# Nanobody mutations at the RsfS interface

Target, ribosomal silencing factor RsfS from Deferribacterales: MAEDTLLKDIVQFLDDKKAEHIEIYKIAEKSSLADYLVIATANSNTHANSLADFILHELKGKKIEPQGLDGYRVSKWICIDFGYILLNIMCEDERNYYNLESIWGGCTKIDASQFIEAPQKQN

Starting nanobody: QVQLVESGGGLVQAGGSLRLSCAASGSISSILKRGWYRQAPGKQRELVAAILKNGILDYADSVKGRFTISRDNAKNTVYLQMNSLKPGDTAVYYCNLEEEDGDERLSYWGQGTQVTVSS

Predicted complex (target, then binder):
């Protein structure tokens, strides 16, 4: 899968399952952890786990497995390591408390909306 | 029941180096953050450096380029390498560990170790 395709898939999956405040940072200039950091807000532990479950399941169907998985089913902060993409699913209180934006605010931020197809209108 | 044991503090000349260690023991559920804070007399405790979940690093601007935080997971220990020390780095340095246990965020602190930088 092309690099842009995986980032697009992750962001689309997050949006499809109603994650909020999806932010993407290009972090390669400041860190060897990954090229991209993706942060999304879940409204509960249950929602965070559902987001993770969905993303892991869909990507497994595309033969993409994570290199690391932390906090799954036990934390308000789930981190999924896809190699060059580091996905963080956080409940709002954890996201606000650790304020990851302050760490990465000097990095280039990618507008997540460019990866999200507009929802179809249904009446 | 997490206990943190700090070591490595002391007196050093300006321009010198020290390495602090913080070993954690006890039952730990899910580590959110490990790091170092410092407090000089008459000042508020401030973050120096931290390793957040999944290796994310956070440094105070005043120490970037001079201090390096690292960890040894086999020994359950974090280190703070402090180079190019300045008199303004003089403080009590506290080890901190934050864990998540269910819905609770729990914070643990060491007893502190004195670092004194002479001019």
């Amino acid at each position: 899968m092309a690099e842009d395709t995986l980032l697009k898939d992750i962001v689309q999956f997050l949006d499809d399952k109603k994650a909020e405040h999806i932010e993407i940072y290009k972090i390669a200039e400041k860190s060897s952890l990954a090229d991209y950091l993706v942060i999304a807000t879940a409204n509960s532990n249950t929602h965070a786990n559902s987001l993770a479950d969905f993303i892991l399941h869909e990507l497994k169907g595309k033969k993409i497995e994570p290199q690391g998985l932390d906090g799954y089913r036990v934390s308000k902060w789930i981190c999924i390591d896809f190699g060059y993409i580091l996905l963080n699913i956080m409940c709002e209180d954890e996201r606000n408390y650790y304020n990851l934006e302050s760490i990465w605010g000097g990095c280039t931020k990618i507008d997540a909306s460019q990866f999200i197809e507009a929802p179809q209108k249904q009446n | 029941q997490v206990q943190l044991v700090e070591s490595g503090g002391g007196l050093v000349q300006a321009g010198g180096s020290l390495r602090l260690s913080c070993a954690a023991s006890g039952s730990i559920s899910s580590i959110l953050k490990r790091g170092w804070y410092r407090q000089a007399p008459g000042k508020q405790r401030e973050l120096v450096a931290a390793i957040l979940k999944n290796g994310i690093l956070d440094y105070a601007d005043s120490v970037k380029g001079r201090f390096t935080i690292s960890r040894d997971n086999a020994k359950n220990t974090v280190y703070l390498q402090m180079n190019s020390l300045k008199p303004g780095d003089t403080a009590v340095y506290y080890c901190n560990l934050e864990e998540e246990d269910g819905d609770e965020r729990l914070s643990y602190w060491g007893q502190g170790t004195q670092v004194t930088v002479s001019s």

The site spanned target strands bearing Asp70, Trp77 and Cys79, a loop bearing Ser75 and Lys76, and a helical region bearing Glu94, Tyr97, Tyr98 and Ile103. The starting binder reached it through Leu32 and Lys33 in CDR1, Leu52, Lys53, Asn54 and Asp58 in CDR2, and Glu98, Glu100, Asp103 and Arg105 in CDR3.

Every structure and binding outcome here was computed, not measured. Numbering is sequential along each chain rather than by an antibody scheme, and all mutations are in the binder.

## 1. Leu52Val and Glu100Asp

With Leu52Val and Glu100Asp, the modelled interface was essentially unchanged. The shorter Val52 still touched target Trp77 but no longer reached Tyr98. Asp100 kept the hydrogen bonds to target Ser75 and the Lys76 backbone, while binder Lys53 gained a salt bridge to target Asp70. Modest shortening seemed tolerable, and the starting design remained the running best.

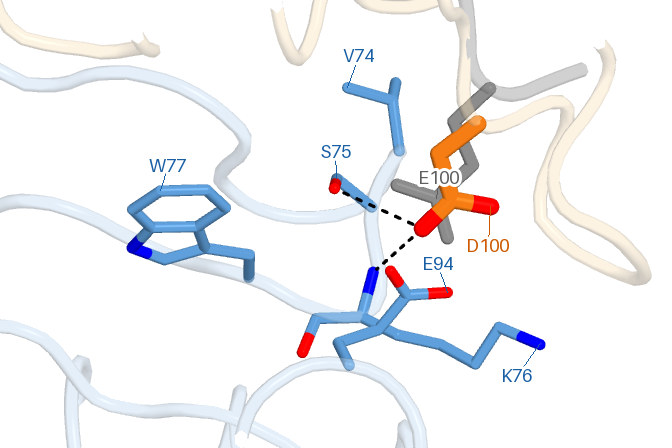
Glu100Asp near target Ser75, Lys76 and Glu94, with the old side chain gray, the new one orange and target residues blue. Each close-up shows one of several predicted models, with close polar atoms joined by dashes; a bond that most other predictions lack is treated as absent in the text.

## 2. Leu52Lys and Lys53Arg

Leu52Lys with Lys53Arg was computed to be strongly unfavorable, and the binder could not be placed reliably. Leu52 had rested against target Trp77 and Tyr98, while Lys53 had hydrogen-bonded to target Ser75 and the Trp77 backbone. A charge on that aromatic patch may have been costly, as may arginine's bulkier tip. Neither mutation was kept.

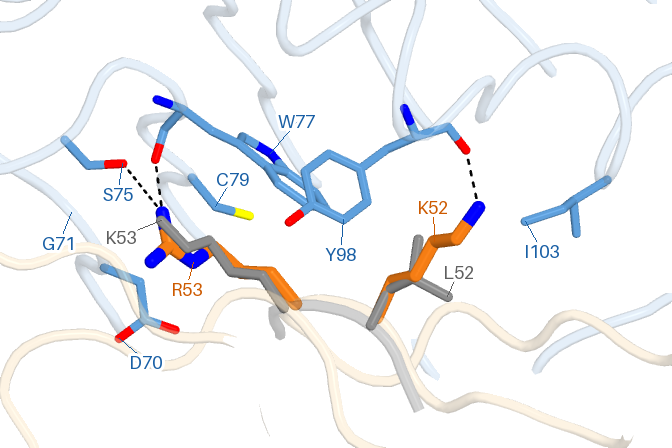
Leu52Lys and Lys53Arg with target Asp70, Ser75, Trp77 and Tyr98.

## 3. Asp103Tyr

Asp103Tyr made the binder more likely to bind, by the model. The aspartate had offered only a backbone hydrogen bond to target Lys76. Tyrosine lay against target Asn45, Val74, Ser75 and Lys76 and hydrogen-bonded to the Arg73 backbone, so a broad ring with a polar tip appeared to suit this loop. Binder Lys53 also gained the salt bridge to target Asp70, and Ile56 met target Ile103. This variant became the running best.

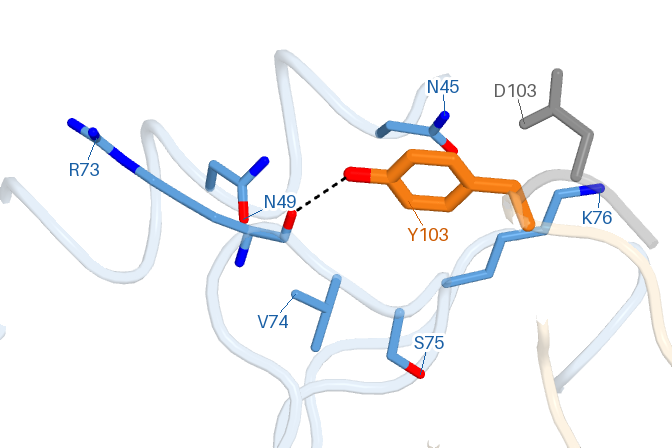
Asp103Tyr beside target Asn45, Arg73, Val74, Ser75 and Lys76.

## 4. Ile56Val and Tyr103Arg

When Ile56Val and Tyr103Arg were combined, the modelled interface deteriorated. In CDR2, Val56 retained target Ile103 and Trp104 but lost Leu37 and Leu100. Arg103 merely grazed target Lys76, whose positive charge may have discouraged a closer approach. Both positions gave up contact, so either could have been responsible, and the running best stood.

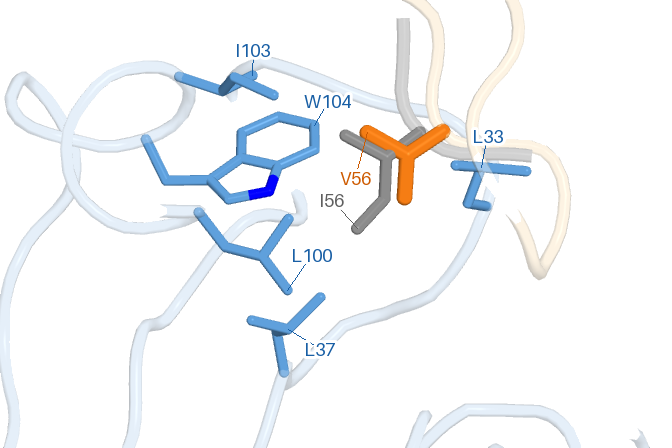
Ile56Val among target Leu37, Leu100, Ile103 and Trp104.

## 5. Glu98Lys

Glu98Lys left the binder far less likely to bind, by the model, with no dependable placement on the target. Binder Glu98 had hydrogen-bonded to target Tyr97 and Tyr98. A carboxylate readily accepts hydrogen bonds from tyrosine hydroxyls, which lysine's charged amine cannot do. That probably explained the loss, and the glutamate stayed.

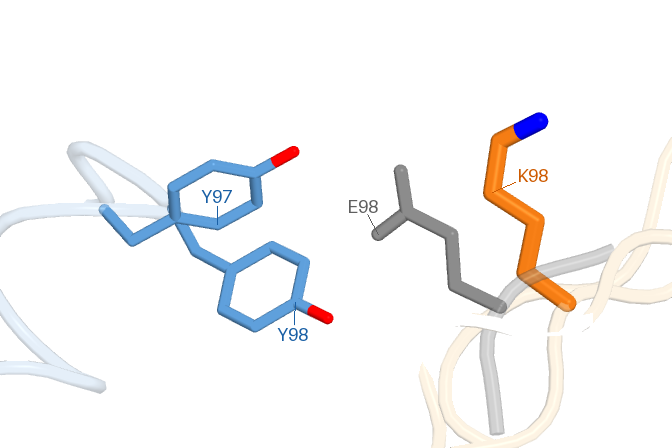
Glu98Lys next to target Tyr97 and Tyr98.

## 6. Asn54Phe and Tyr103Gly

Asn54Phe with Tyr103Gly was computed to be roughly neutral. Asn54 had touched target Cys79 and hydrogen-bonded to Asn88, whereas Phe54 spread across target Gly68, Leu69, Asp70, Cys79, Asp81 and Leu86. Gly103, lacking a side chain, only brushed target Val74 and Lys76. A gain on the strands may have offset a loss at the loop. The pair was not carried forward.

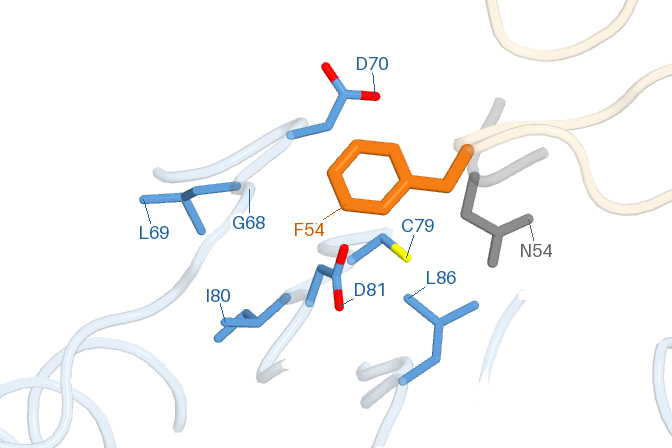
Asn54Phe over target Gly68, Leu69, Asp70, Cys79, Asp81 and Leu86.

## 7. Glu98Phe and Arg105Asp

After Glu98Phe and Arg105Asp, the modelled interface deteriorated sharply and no trustworthy arrangement emerged. Phenylalanine could not supply the hydrogen bonds to target Tyr97 and Tyr98. Binder Arg105 had formed a salt bridge with target Glu94, which an aspartate would be expected to repel. Either change could have sufficed, and both were dropped.

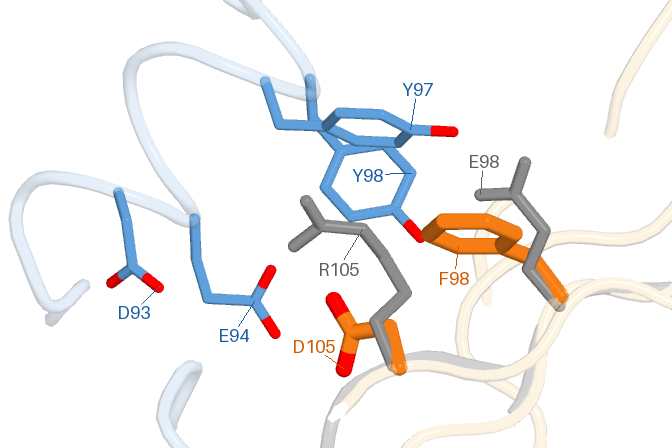
Glu98Phe and Arg105Asp near target Glu94, Tyr97 and Tyr98, with the variant laid onto the earlier design's pose.

## 8. Lys33Arg

Lys33Arg made no appreciable difference to predicted binding. Arginine leaned on target Tyr98 as lysine had, suggesting that either long, basic side chain could serve. Elsewhere, binder Leu52 gained contact with target Ile103, while Ile56 lost target Leu100. The running best kept its lysine.

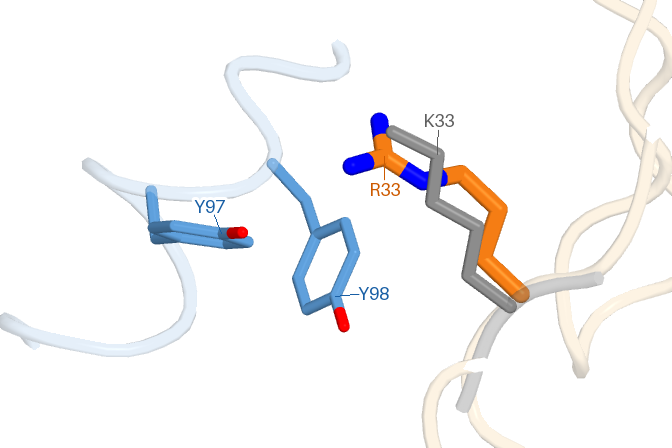
Lys33Arg beside target Tyr97 and Tyr98.

## 9. Asn54Leu and Leu57Pro

With Asn54Leu and Leu57Pro, the modelled interface improved. Leu54 gave up the hydrogen bond to target Asn88 but covered Asp70, Cys79, Ile80 and Leu86, a largely nonpolar patch. Leu57 had scarcely reached target Ile103, while Pro57 sat against Trp104. Binder Ile56 traded target Ile103 for Leu86. Better hydrophobic contact was a plausible cause, though neither mutation was tested alone. Both entered the running best.

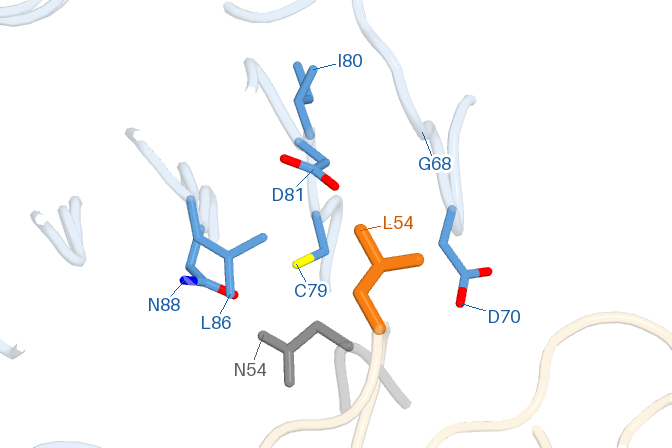
Asn54Leu with target Asp70, Cys79, Ile80, Leu86 and Asn88.

## 10. Lys53His

Lys53His was computed to be highly unfavorable. Histidine preserved the contacts with target Asp70, Trp77 and Cys79 and the hydrogen bond to the Trp77 backbone. It lost the salt bridge to Asp70 and the hydrogen bond to Ser75. Filling the space was evidently not enough: a shorter, mostly uncharged ring probably could not replace lysine's amine. Lys53 was retained.

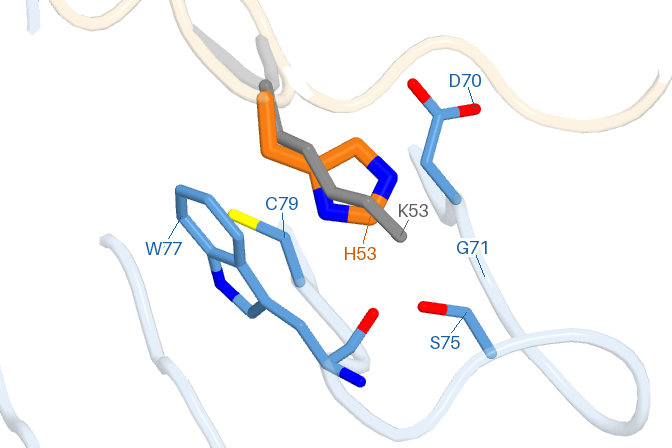
Lys53His among target Asp70, Ser75, Trp77 and Cys79.

## 11. Asp58Asn and Glu100Gly

The variant carrying Asp58Asn and Glu100Gly was much less likely to bind, by the model. Asn58 touched target Ile103 just as the aspartate had. Gly100 made no lasting contact, forfeiting the hydrogen bonds to target Ser75 and the Lys76 backbone, and binder Lys53 also lost its bond to Ser75. A new backbone hydrogen bond between binder Gly102 and target Val74 did not compensate. The contacts pointed toward position 100 without isolating it, and the pair was discarded.

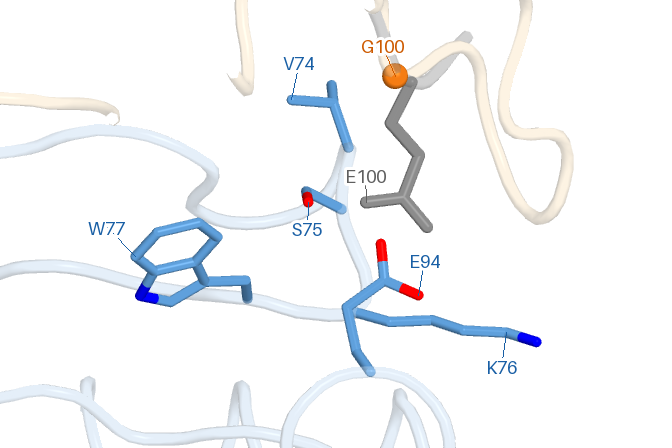
Glu100Gly near target Val74, Ser75, Lys76 and Glu94.

## 12. Arg105Phe

Arg105Phe caused the modelled interface to deteriorate severely. The arginine had paired with target Glu94 and lain against Tyr97, but phenylalanine found no stable partner. Binder Lys53 again lost its hydrogen bond to target Ser75. Together with variant 7, this suggested a need for positive charge opposite Glu94. The running best was unchanged.

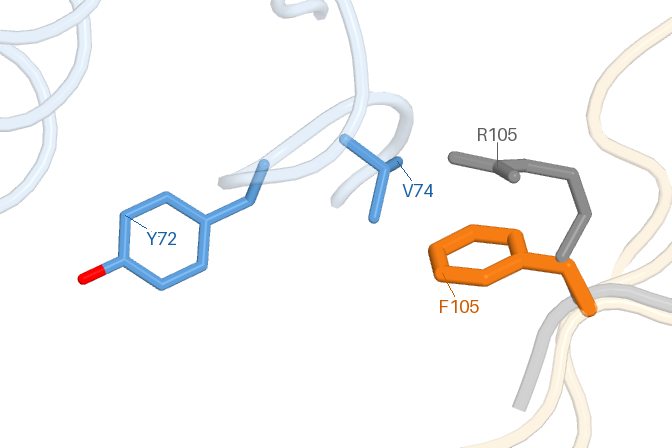
Arg105Phe with target Tyr72 and Val74, the old binder laid onto the new pose.

## 13. Leu52Tyr and Lys53Tyr

Leu52Tyr plus Lys53Tyr was computed to be very unfavorable, leaving the binder's position unresolved. Adjacent rings may have crowded target Trp77, which both original residues had touched, and tyrosine could not form a salt bridge with target Asp70. As in variant 2, the effects could not be separated, and neither mutation was adopted.

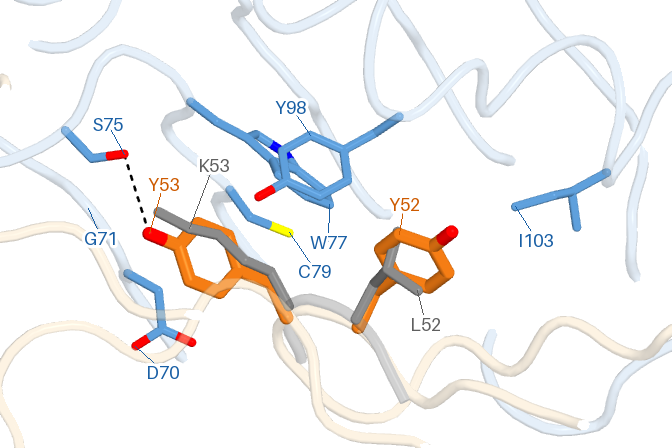
Leu52Tyr and Lys53Tyr around target Asp70, Trp77, Cys79 and Tyr98.

## 14. Leu32Asn and Leu54Phe

Leu32Asn and Leu54Phe made the binder more likely to bind, by the model. Asn32 kept leucine's contacts with target Trp77 and Tyr98, and its polar side chain added hydrogen bonds to Glu94 and Tyr98. The flat ring of Phe54 lost target Ile80 but extended to Gly68, Leu69 and Asp81. Binder Ser30 also gained a hydrogen bond to target Asp70. Either mutation may have helped, and this variant became the running best.

Binder Lys53 lost its bond to target Ser75 here too, hinting that the salt bridge had been the more important loss in variant 10.

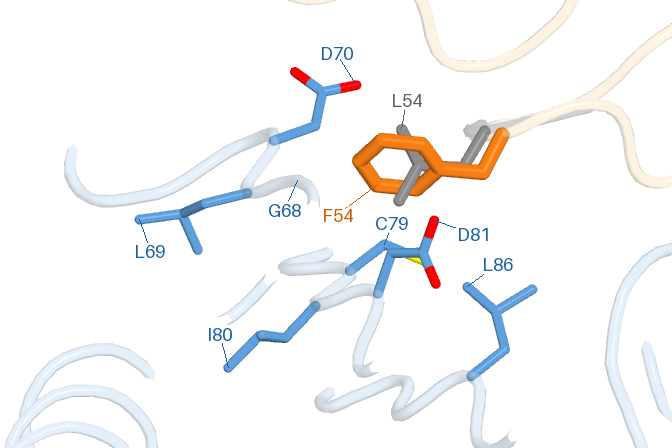
Leu54Phe over target Gly68, Leu69, Asp70, Cys79, Asp81 and Leu86.

## 15. Glu98Arg and Tyr103Phe

With Glu98Arg and Tyr103Phe, the binder was far less likely to bind, by the model, and no credible complex was obtained. Arginine removed the acceptor for target Tyr97 and Tyr98, as lysine had in variant 5. Phenylalanine lacked the hydroxyl of binder Tyr103, which had hydrogen-bonded to target Asn49 and the Arg73 backbone. The change at 98 may have been enough, leaving the hydroxyl's value uncertain. Both mutations were set aside.

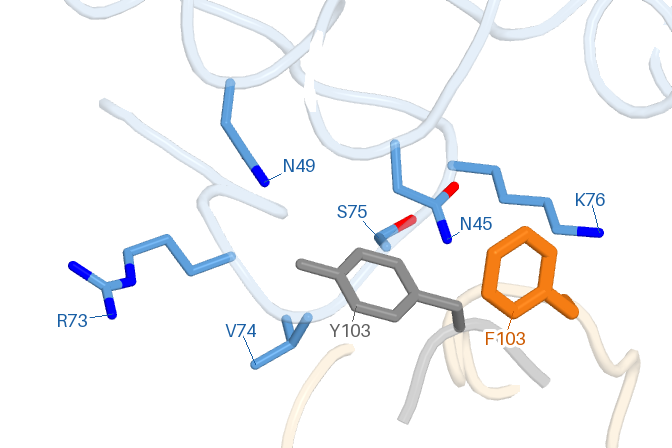
Tyr103Phe near target Asn45, Asn49, Arg73 and Val74, with the variant laid onto the earlier design's pose.

## The best design and what RsfS wants

Variant 14 was the best overall, carrying Leu32Asn, Asn54Phe, Leu57Pro and Asp103Tyr relative to the start. It was far more likely to bind than the starting nanobody, by the model, and its interface was predicted with confidence.

Final nanobody: QVQLVESGGGLVQAGGSLRLSCAASGSISSINKRGWYRQAPGKQRELVAAILKFGIPDYADSVKGRFTISRDNAKNTVYLQMNSLKPGDTAVYYCNLEEEDGYERLSYWGQGTQVTVSS

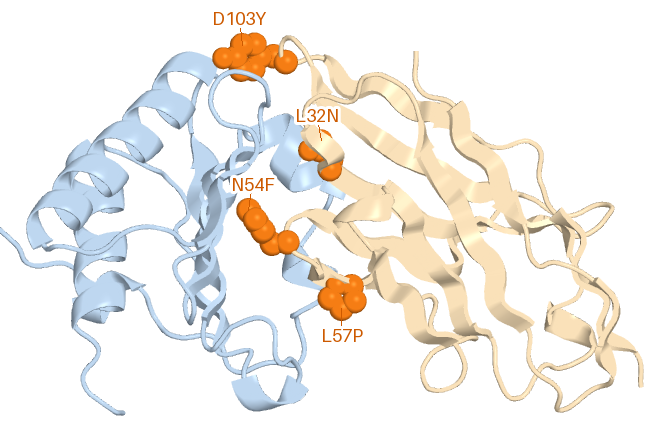
The whole final complex, with the target pale blue, the binder pale orange and side chains that differ from the start as orange spheres.

The predictions favored keeping the binder's charged anchors: Lys53 against target Asp70, Glu98 against target Tyr97 and Tyr98, and Arg105 against target Glu94. Each had a single substitution that was computed to be very unfavorable. Binder position 100 appeared to need a hydrogen-bonding side chain for target Ser75 and the Lys76 backbone, with glutamate or aspartate serving.

Around those anchors, the predictions favored broader coverage. The clearest case was tyrosine at binder position 103, along the target loop from Arg73 to Lys76. Paired mutations supported leucine or phenylalanine at binder 54 over target Cys79 and Leu86, proline at binder 57 against target Trp104, and asparagine at binder 32 beside target Glu94 and Tyr98. Aliphatic residues at binder 52 and 56 completed the nonpolar contact, and position 33 accepted lysine or arginine.

The predictions argued most firmly against replacing Lys53, putting a positive charge at binder 98, or removing the one at 105. On the weaker evidence of paired mutations, they also disfavored lysine or tyrosine at binder 52, glycine at 100 and arginine at 103.